Varying an antibody Fv against a bacterial HicA family toxin

The target, a type II toxin-antitoxin system HicA family toxin: MMIPKNLSGPELLKILAPFGYEVVRQKGSHIRIKTNRNGSHSETIPNHKPLREGTLHKILKNIADHFGMKKQDLEKLLFDNK

The starting antibody Fv: VH: QVQLVQSGAEVKKPGSSVKVSCKASGGIVINYNISWVRQAPGQGLEWMGWIIPFARFTNYAQKFQGRVIITADESSNTAYMELNSLKSEDTAVYYCAKLPENREGEPPLSGSLDLEIWGQGTMVTVSS VL: DIVLTQTPLSLPVSLGDQASISCRSSQSLLDSDGNTYLHWYLQKPGQSPKLLIYKVSNRFSGVPDRFSGSGSGTDFTLKISRVEAEDLGVYFCSQRDEDYRLTFGAGTKLELK

Modelled complex:
């Protein structure tokens, strides 16, 4: 799947909103987000553009694990819109 | 305290469809990953698929792809499993089940797909 | 698909016996994340299955400590140290694969001699 190049932390947060993620704290260049869907899960997103590819994939893997789905399927839901 | 309460038994003719409901109480269905599992009389358990309701995302077992539709409705707090083109070998008890909710400060359990809470089962009989 | 083979299919016991049930997978269940997603359920007559053990050896809430799970790779075991009447029924192992699909073993019926 094609993940957008130049994706920022704030842009990723917007894309994650349908999964129930909201900002709970921002400290320096890092944004702490939390969802209560399927239980509680928190992630830290760097507040810069672009997100490093390795960091983005790690964040997505952790989110996919939280929801019990394959990372590639999560990527399709987030980035393969209409 | 979460409970899953399923619709009653059904008798169906071959070629028809069935839609089994699974209503959550003590919880909100859209917040859960819901699986459907069936058990033919005297047989073992067979996983059919799961849904992540808020994402309307489903994963179906290959055997049922094209015949099963799993949905959820937030307003009624109910998940559904529809099985089409019924055959006599589809005679079974159909269960809904949910995954554990992850807890803050504990290792995530959702990725394990262990089925924590099961509905009471719905007998579907397919006969001529 | 990953096949789970349970042995024995039927296990006659007397109350108070130790019981041991085997589950063998067609390939290693060690996930790329280092976890093993093998679970055990008990289905009592006329009831829905109930989770007993998750991720090989972790007892689910309210499960007595006479139940224990062990194993790795392709070979897994559920043990009951002293069988009680409430333990009778059919035991299933299950796993989820890297595509997040589930399979079940055929079951082992624990029954009185």
């Amino acid at each position: 799947m094609m993940i957008p190049k130049n994706l920022s932390g704030p842009e990723l947060l917007k894309i994650l909103a349908p999964f129930g993620y909201e900002v709970v704290r921002q400290k320096g260049s890092h944004i702490r987000i939390k969802t209560n869907r399927n239980g509680s899960h928190s992630e830290t997103i760097p507040n810069h553009k672009p997100l490093r590819e390795g960091t983005l994939h790690k964040i997505l893997k952790n989110i996919a694990d939280h929801f019990g789905m394959k990372k590639q399927d999560l990527e399709k839901l987030l980035f393969d819109n209409k | 305290q979460v409970q899953l309460v399923q619709s009653g038994a059904e008798v169906k003719k071959p070629g028809s469809s069935v839609k089994v409901s699974c209503k959550a109480s003590g919880g909100i269905v859209i917040n859960y990953n819901i699986s459907w599992v069936r058990q033919a009389p005297g047989q073992g358990l067979e996983w059919m698929g799961w849904i992540i309701p808020f994402a309307r995302f489903t994963n179906y077992a290959q055997k049922f792809q094209g015949r099963v539709i799993i949905t959820a409705d937030e307003s009624s707090n109910t998940a559904y499993m529809e099985l089409n083109s019924l055959k006599s070998e589809d005679t079974a008890v159909y269960y809904c089940a949910k995954l554990p909710e992850n807890r803050e400060g504990e290792p995530p359990l959702s990725g394990s797909l262990d089925l924590e809470i099961w509905g009471q089962g719905t007998m579907v009989t397919v006969s001529s | 698909d990953i096949v789970l083979t349970q042995t024995p299919l039927s296990l006659p016991v007397s109350l108070g016996d130790q019981a041991s049930i085997s589950c063998r997978s067609s390939q290693s269940l060690l996930d790329s994340d280092g976890n093993t997603y093998l679970h055990w359920y008990l289905q009592k007559p006329g009831q829905s299955p109930k989770l007993l053990i998750y991720k090989v050896s972790n007892r689910f809430s309210g499960v007595p400590d006479r139940f224990s799970g062990s194993g790795s790779g392709t070979d897994f075991t559920l043990k009951i140290s002293r069988v009680e009447a409430e333990d009778l029924g059919v035991y299933f192992c299950s796993q989820r694969d890297e595509d997040y699909r589930l399979t079940f073993g055929a079951g082992t019926k624990l029954e009185l001699k």

The site comprised the target's Arg37–Ser40 loop, helical residues Phe19 and Asp65–Phe67, and the adjoining Gly68–Lys70 loop. VH CDR-H2 covered the hydrophobic Phe19, Phe67 and Met69, CDR-H1 and CDR-H3 hydrogen-bonded to Asn38, and VL reached Asp65 and Lys70.

Antibody residues are labeled VH or VL and numbered sequentially along each chain; unlabeled residues are the target's. All structures and binding effects were computed, not measured. Each mutant was built on and compared with the template, the best design up to that point.

The first mutant was VH Asn33→Ala + VH Gly111→Ala. The asparagine had grazed Asn38 and Phe67, and the glycine had shared a backbone hydrogen bond with Asp65. Predicted binding was weaker. No reliable pose emerged, and either substitution could have been responsible.

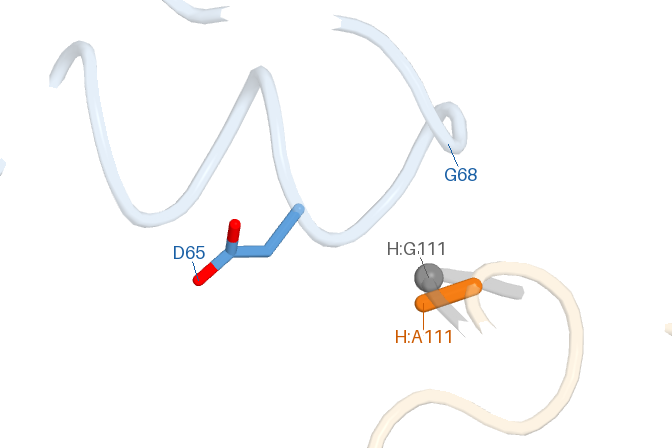
VH Gly111→Ala near Asp65 and Gly68, with old side chains in gray, new ones in orange and target residues in blue. These views use one predicted model apiece and draw its polar contacts as dashes; only those that persist from model to model count as bonds in the text.

VH Phe54→Met + VH Phe57→Leu replaced rings that had rested against Pro18, Phe19, Arg37 and Phe67, and against Met69, Asp73 and Leu77, respectively. The calculation strongly disfavored the pair. The binding mode was uncertain, though at least one ring may have supplied important packing.

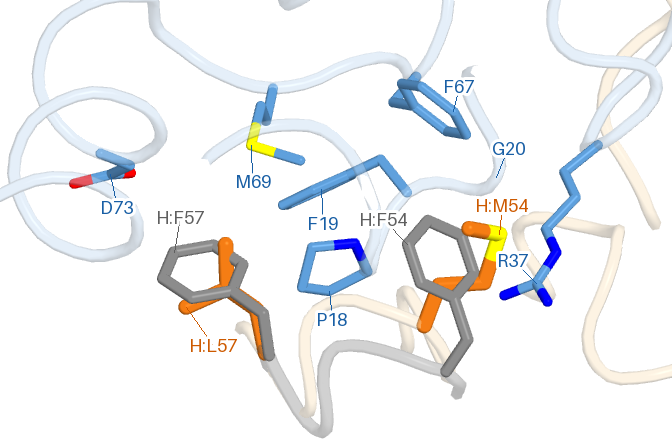
VH Phe54→Met + VH Phe57→Leu among Pro18, Phe19, Arg37, Phe67, Met69 and Asp73.

VH Asn31→Asp altered a residue whose backbone had bonded to that of Asn38. The predicted effect was positive, and this became the template. The aspartate kept that bond and formed a salt bridge with Arg37, so charge pairing was the likely benefit. Elsewhere, VH Leu113 met Gly68 and VL Asp33 paired with Lys61.

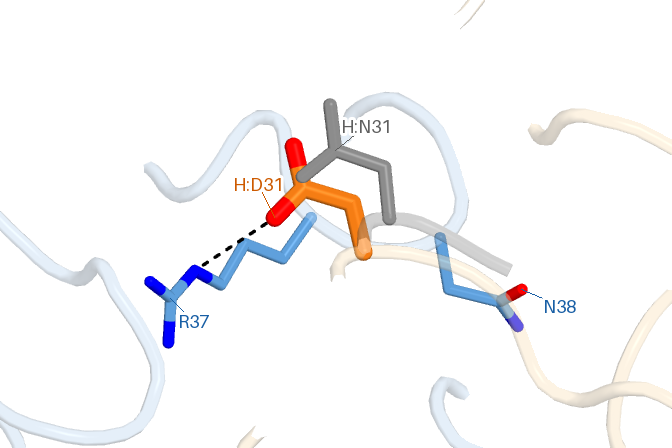
VH Asn31→Asp beside Arg37 and Asn38.

In VH Asp31→Asn + VL Tyr100→Thr, the aspartate had paired with Arg37, while the tyrosine had hydrogen-bonded to Asp65 and lain along Gly68, Met69 and Lys70. Predicted binding was much weaker. The complex could not be modelled confidently, but losing the charge and the ring's reach plausibly added up.

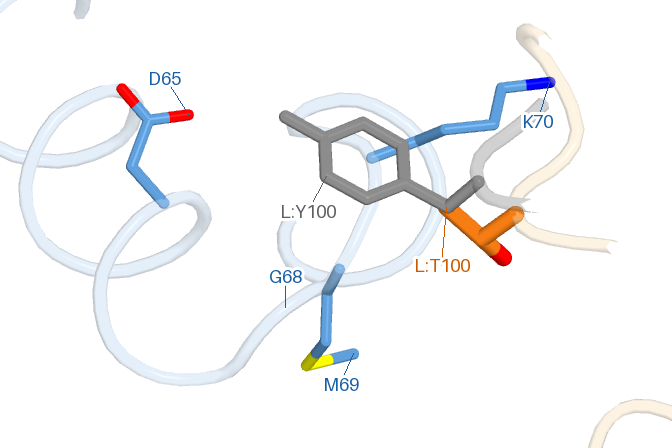
VL Tyr100→Thr beside Asp65, Gly68, Met69 and Lys70.

VH Phe54→Leu changed only the ring lying against Phe19, Arg37 and Phe67. This was computed to be unfavorable. Leucine still touched Phe19 and Arg37 but missed Phe67, suggesting that a smaller hydrophobic group filled the patch less well. A salt bridge from VH Glu104 to Lys34 also disappeared.

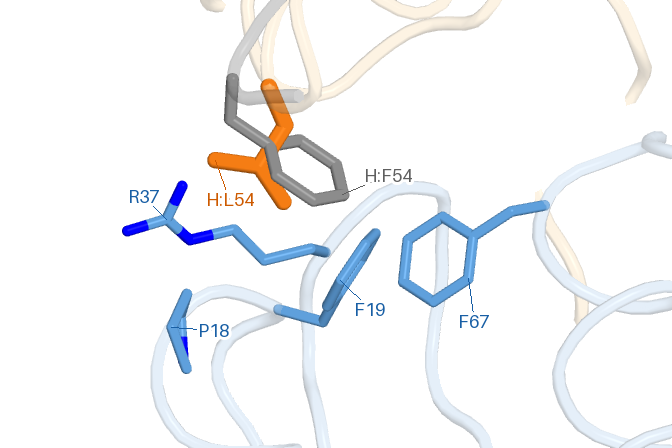
VH Phe54→Leu among Pro18, Phe19, Arg37 and Phe67.

Next came VH Asn33→Gly + VH Ala55→Leu. In this template the asparagine had hydrogen-bonded to Asn38 and the Phe67 backbone, and the alanine had brushed Phe19 and Leu77. The predicted effect was strongly negative. Without a dependable pose, lost bonding and added bulk both remained possible causes.

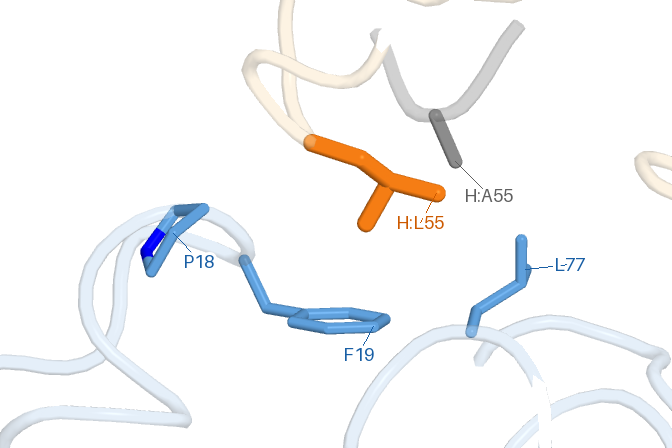
VH Ala55→Leu near Pro18, Phe19 and Leu77.

VH Asn102→Ile + VL Tyr100→Glu replaced hydrogen-bond partners of Ser40 and His66, and of Asp65, respectively. The mutant was disfavored by the calculation. The antibody shifted, and the isoleucine found no lasting contact. The glutamate still lay along Gly68 to Lys70 but made no bond to Asp65, whose like charge may have repelled it.

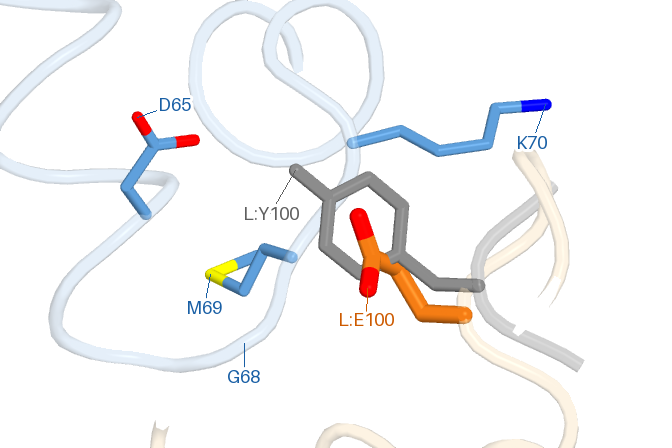
VL Tyr100→Glu beside Asp65, Gly68, Met69 and Lys70.

In VH Asp31→Asn + VH Leu113→Gly, the original residues had paired with Arg37 and leaned on Gly68, respectively. Predicted binding became far weaker, with no trustworthy pose. The reversion alone was expected to cost something, and removing the leucine may have deepened the loss.

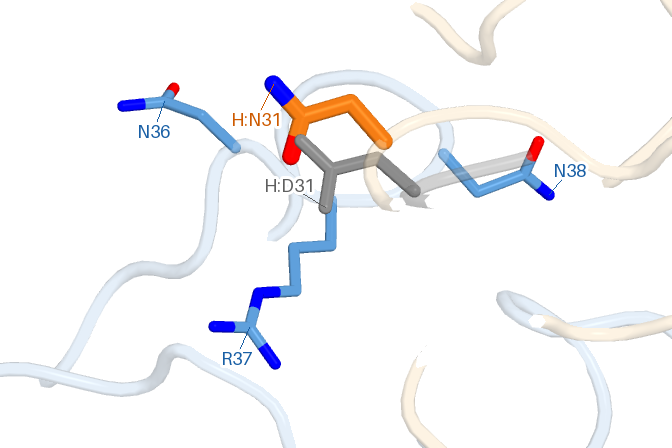
VH Asp31→Asn beside Asn36, Arg37 and Asn38.

For VH Ile52→Leu + VH Ser110→Gly, the isoleucine had touched Phe67 and Met69, and the serine had bonded to the Asp65 and His66 backbones. The calculation favored this pair, and both were carried forward. Leucine contacted Asn38 and Phe67, glycine only skimmed the target, and VH Asn102 lost its bonds to Ser40 and His66. These contacts did not explain the gain.

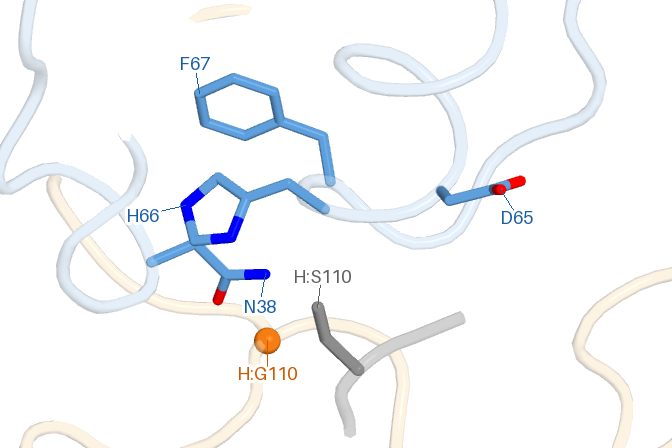
VH Ser110→Gly near Asn38, Asp65, His66 and Phe67.

VH Ala55→Phe + VH Pro108→Ser changed an alanine at the edge of Phe19 and Leu77 and a proline with no persistent target contact. The predicted effect was negative. The new ring reached Phe19, Phe67 and Leu77, and the serine made no stable contact, while VL Tyr100 lost its bond to Asp65. Added bulk may have disturbed the fit, or losing proline may have loosened CDR-H3.

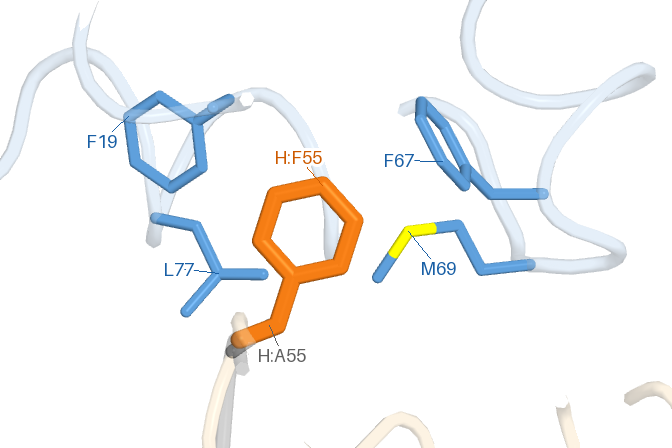
VH Ala55→Phe among Phe19, Phe67, Met69 and Leu77.

VH Phe57→Ser + VH Asp114→Leu removed the ring over Met69, Asp73 and Leu77, along with an aspartate lacking any regular target partner. Predicted binding was stronger, giving a new template. Serine hardly reached Met69 and Leu77, leucine stayed off the target, and VH Asn102 regained its bond to His66. The cause was unclear, but this ring was apparently dispensable here.

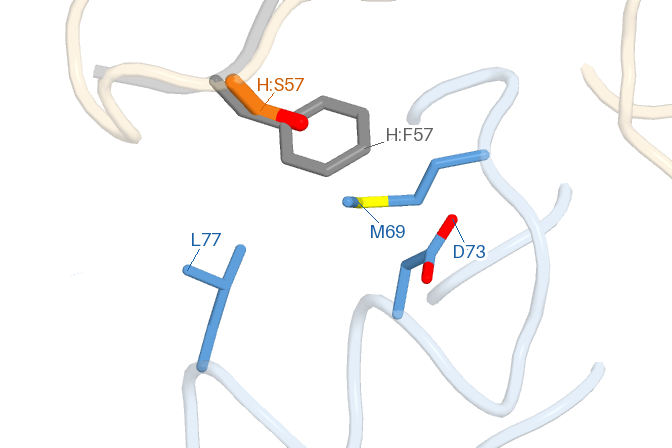
VH Phe57→Ser near Met69, Asp73 and Leu77.

In VH Tyr32→Trp + VH Leu113→Ile, the tyrosine had lightly touched Asn38 and the leucine had rested on Gly68. The pair was computed to be highly unfavorable. Both replacements kept those contacts, and new hydrogen bonds even appeared elsewhere, so the contacts left the loss unexplained.

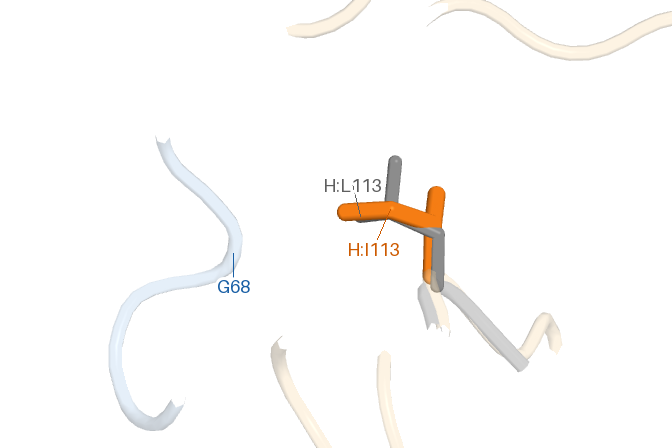
VH Leu113→Ile beside Gly68.

VH Asp31→Asn + VH Asn33→Gln altered the partner of Arg37 and the residue bonded to Asn38 and Phe67. Predicted binding was weaker. The new asparagine offered Arg37 a hydrogen bond in place of the salt bridge, probably a poorer exchange. Glutamine kept the old bonds and reached the Gly68 backbone, but VL Tyr100 let go of Asp65.

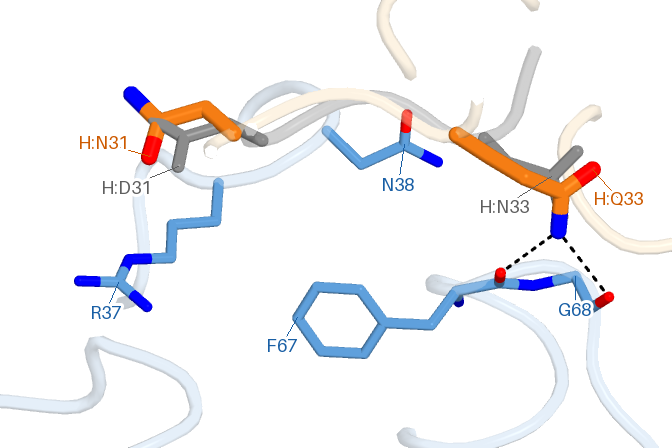
VH Asp31→Asn + VH Asn33→Gln beside Arg37, Asn38, Phe67 and Gly68.

VH Asn33→Ser + VH Gly110→Ile changed that same bonded asparagine and a glycine skirting Asp65, His66 and Gly68. A large negative effect was predicted, and the pose was unresolved. Serine may have been too short to reach Phe67, or isoleucine too large for its space.

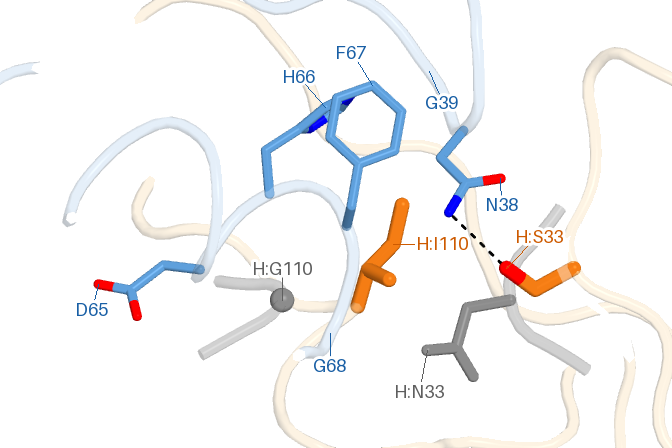
VH Asn33→Ser + VH Gly110→Ile near Asn38, Gly39 and Asp65 to Gly68.

VH Phe54→Tyr + VH Gly110→Trp modified the ring on Phe19, Arg37 and Phe67 and the glycine near His66. This was heavily disfavored by the calculation. No convincing complex resulted, though a hydroxyl in a hydrophobic patch or a large ring in a tight space could each have hurt.

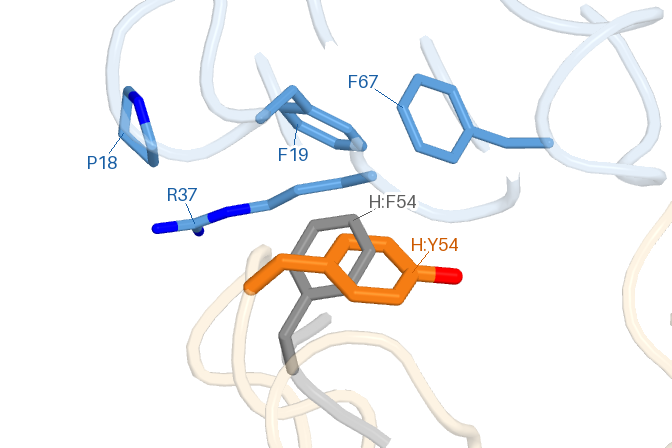
VH Phe54→Tyr among Pro18, Phe19, Arg37 and Phe67.

In VH Asn102→Gly + VH Gly110→Ala, the asparagine had bonded to His66 and the Ser40 backbone, while the glycine had lightly met Asp65, His66 and Gly68. The pair was computed to be favorable and was kept. The new glycine bonded backbone to backbone with Asn38 and Ser40, and alanine made only light contacts. VH Pro100 gained a bond to Asn38 as VH Asp31 and VH Asn33 lost theirs. Glycine may have let CDR-H3 settle against this loop, though neither substitution was tested alone.

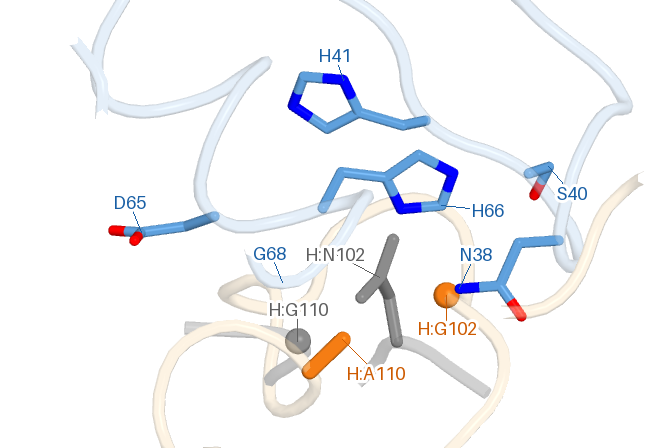
VH Asn102→Gly + VH Gly110→Ala near Asn38, Ser40, His41, Asp65, His66 and Gly68.

That mutant was the best overall, with a confidently modelled interface and much stronger predicted binding than the start. It carried VH Asn31→Asp + VH Ile52→Leu + VH Phe57→Ser + VH Asn102→Gly + VH Ser110→Ala + VH Asp114→Leu.

Its sequence: VH: QVQLVQSGAEVKKPGSSVKVSCKASGGIVIDYNISWVRQAPGQGLEWMGWILPFARSTNYAQKFQGRVIITADESSNTAYMELNSLKSEDTAVYYCAKLPEGREGEPPLAGSLLLEIWGQGTMVTVSS VL: DIVLTQTPLSLPVSLGDQASISCRSSQSLLDSDGNTYLHWYLQKPGQSPKLLIYKVSNRFSGVPDRFSGSGSGTDFTLKISRVEAEDLGVYFCSQRDEDYRLTFGAGTKLELK

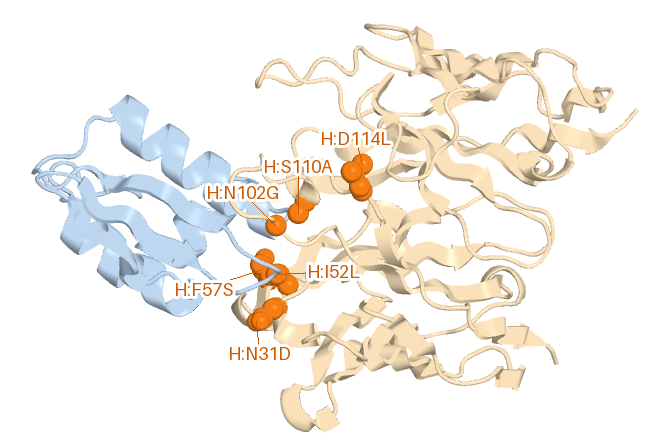
The whole final complex, with the target pale blue, the antibody pale orange and side chains differing from the start as orange spheres.

For this target, the predictions favored an acidic residue at VH 31 facing Arg37 and a phenylalanine at VH 54 covering Phe19 and Phe67. Only those preferences were isolated by single substitutions. In the best model, VH Trp50 and VH Leu52 extended the hydrophobic cover over Met69 and Phe67, while the CDR-H3 backbone followed Asn38 and Ser40. VH Glu104, VL Asp33 and VL Asp99 paired with Arg32, Lys61 and Lys70, respectively.

Less directly, the predictions favored glycine at VH 102 and VH 111, small residues at VH 55 and VH 110, and keeping VH Asn33, VH Leu113 and VL Tyr100 along the Asp65–Lys70 stretch. They argued against neutralizing VH 31, replacing VH Phe54, adding bulk at VH 55 or VH 110, or putting an acid at VL 100 beside Asp65.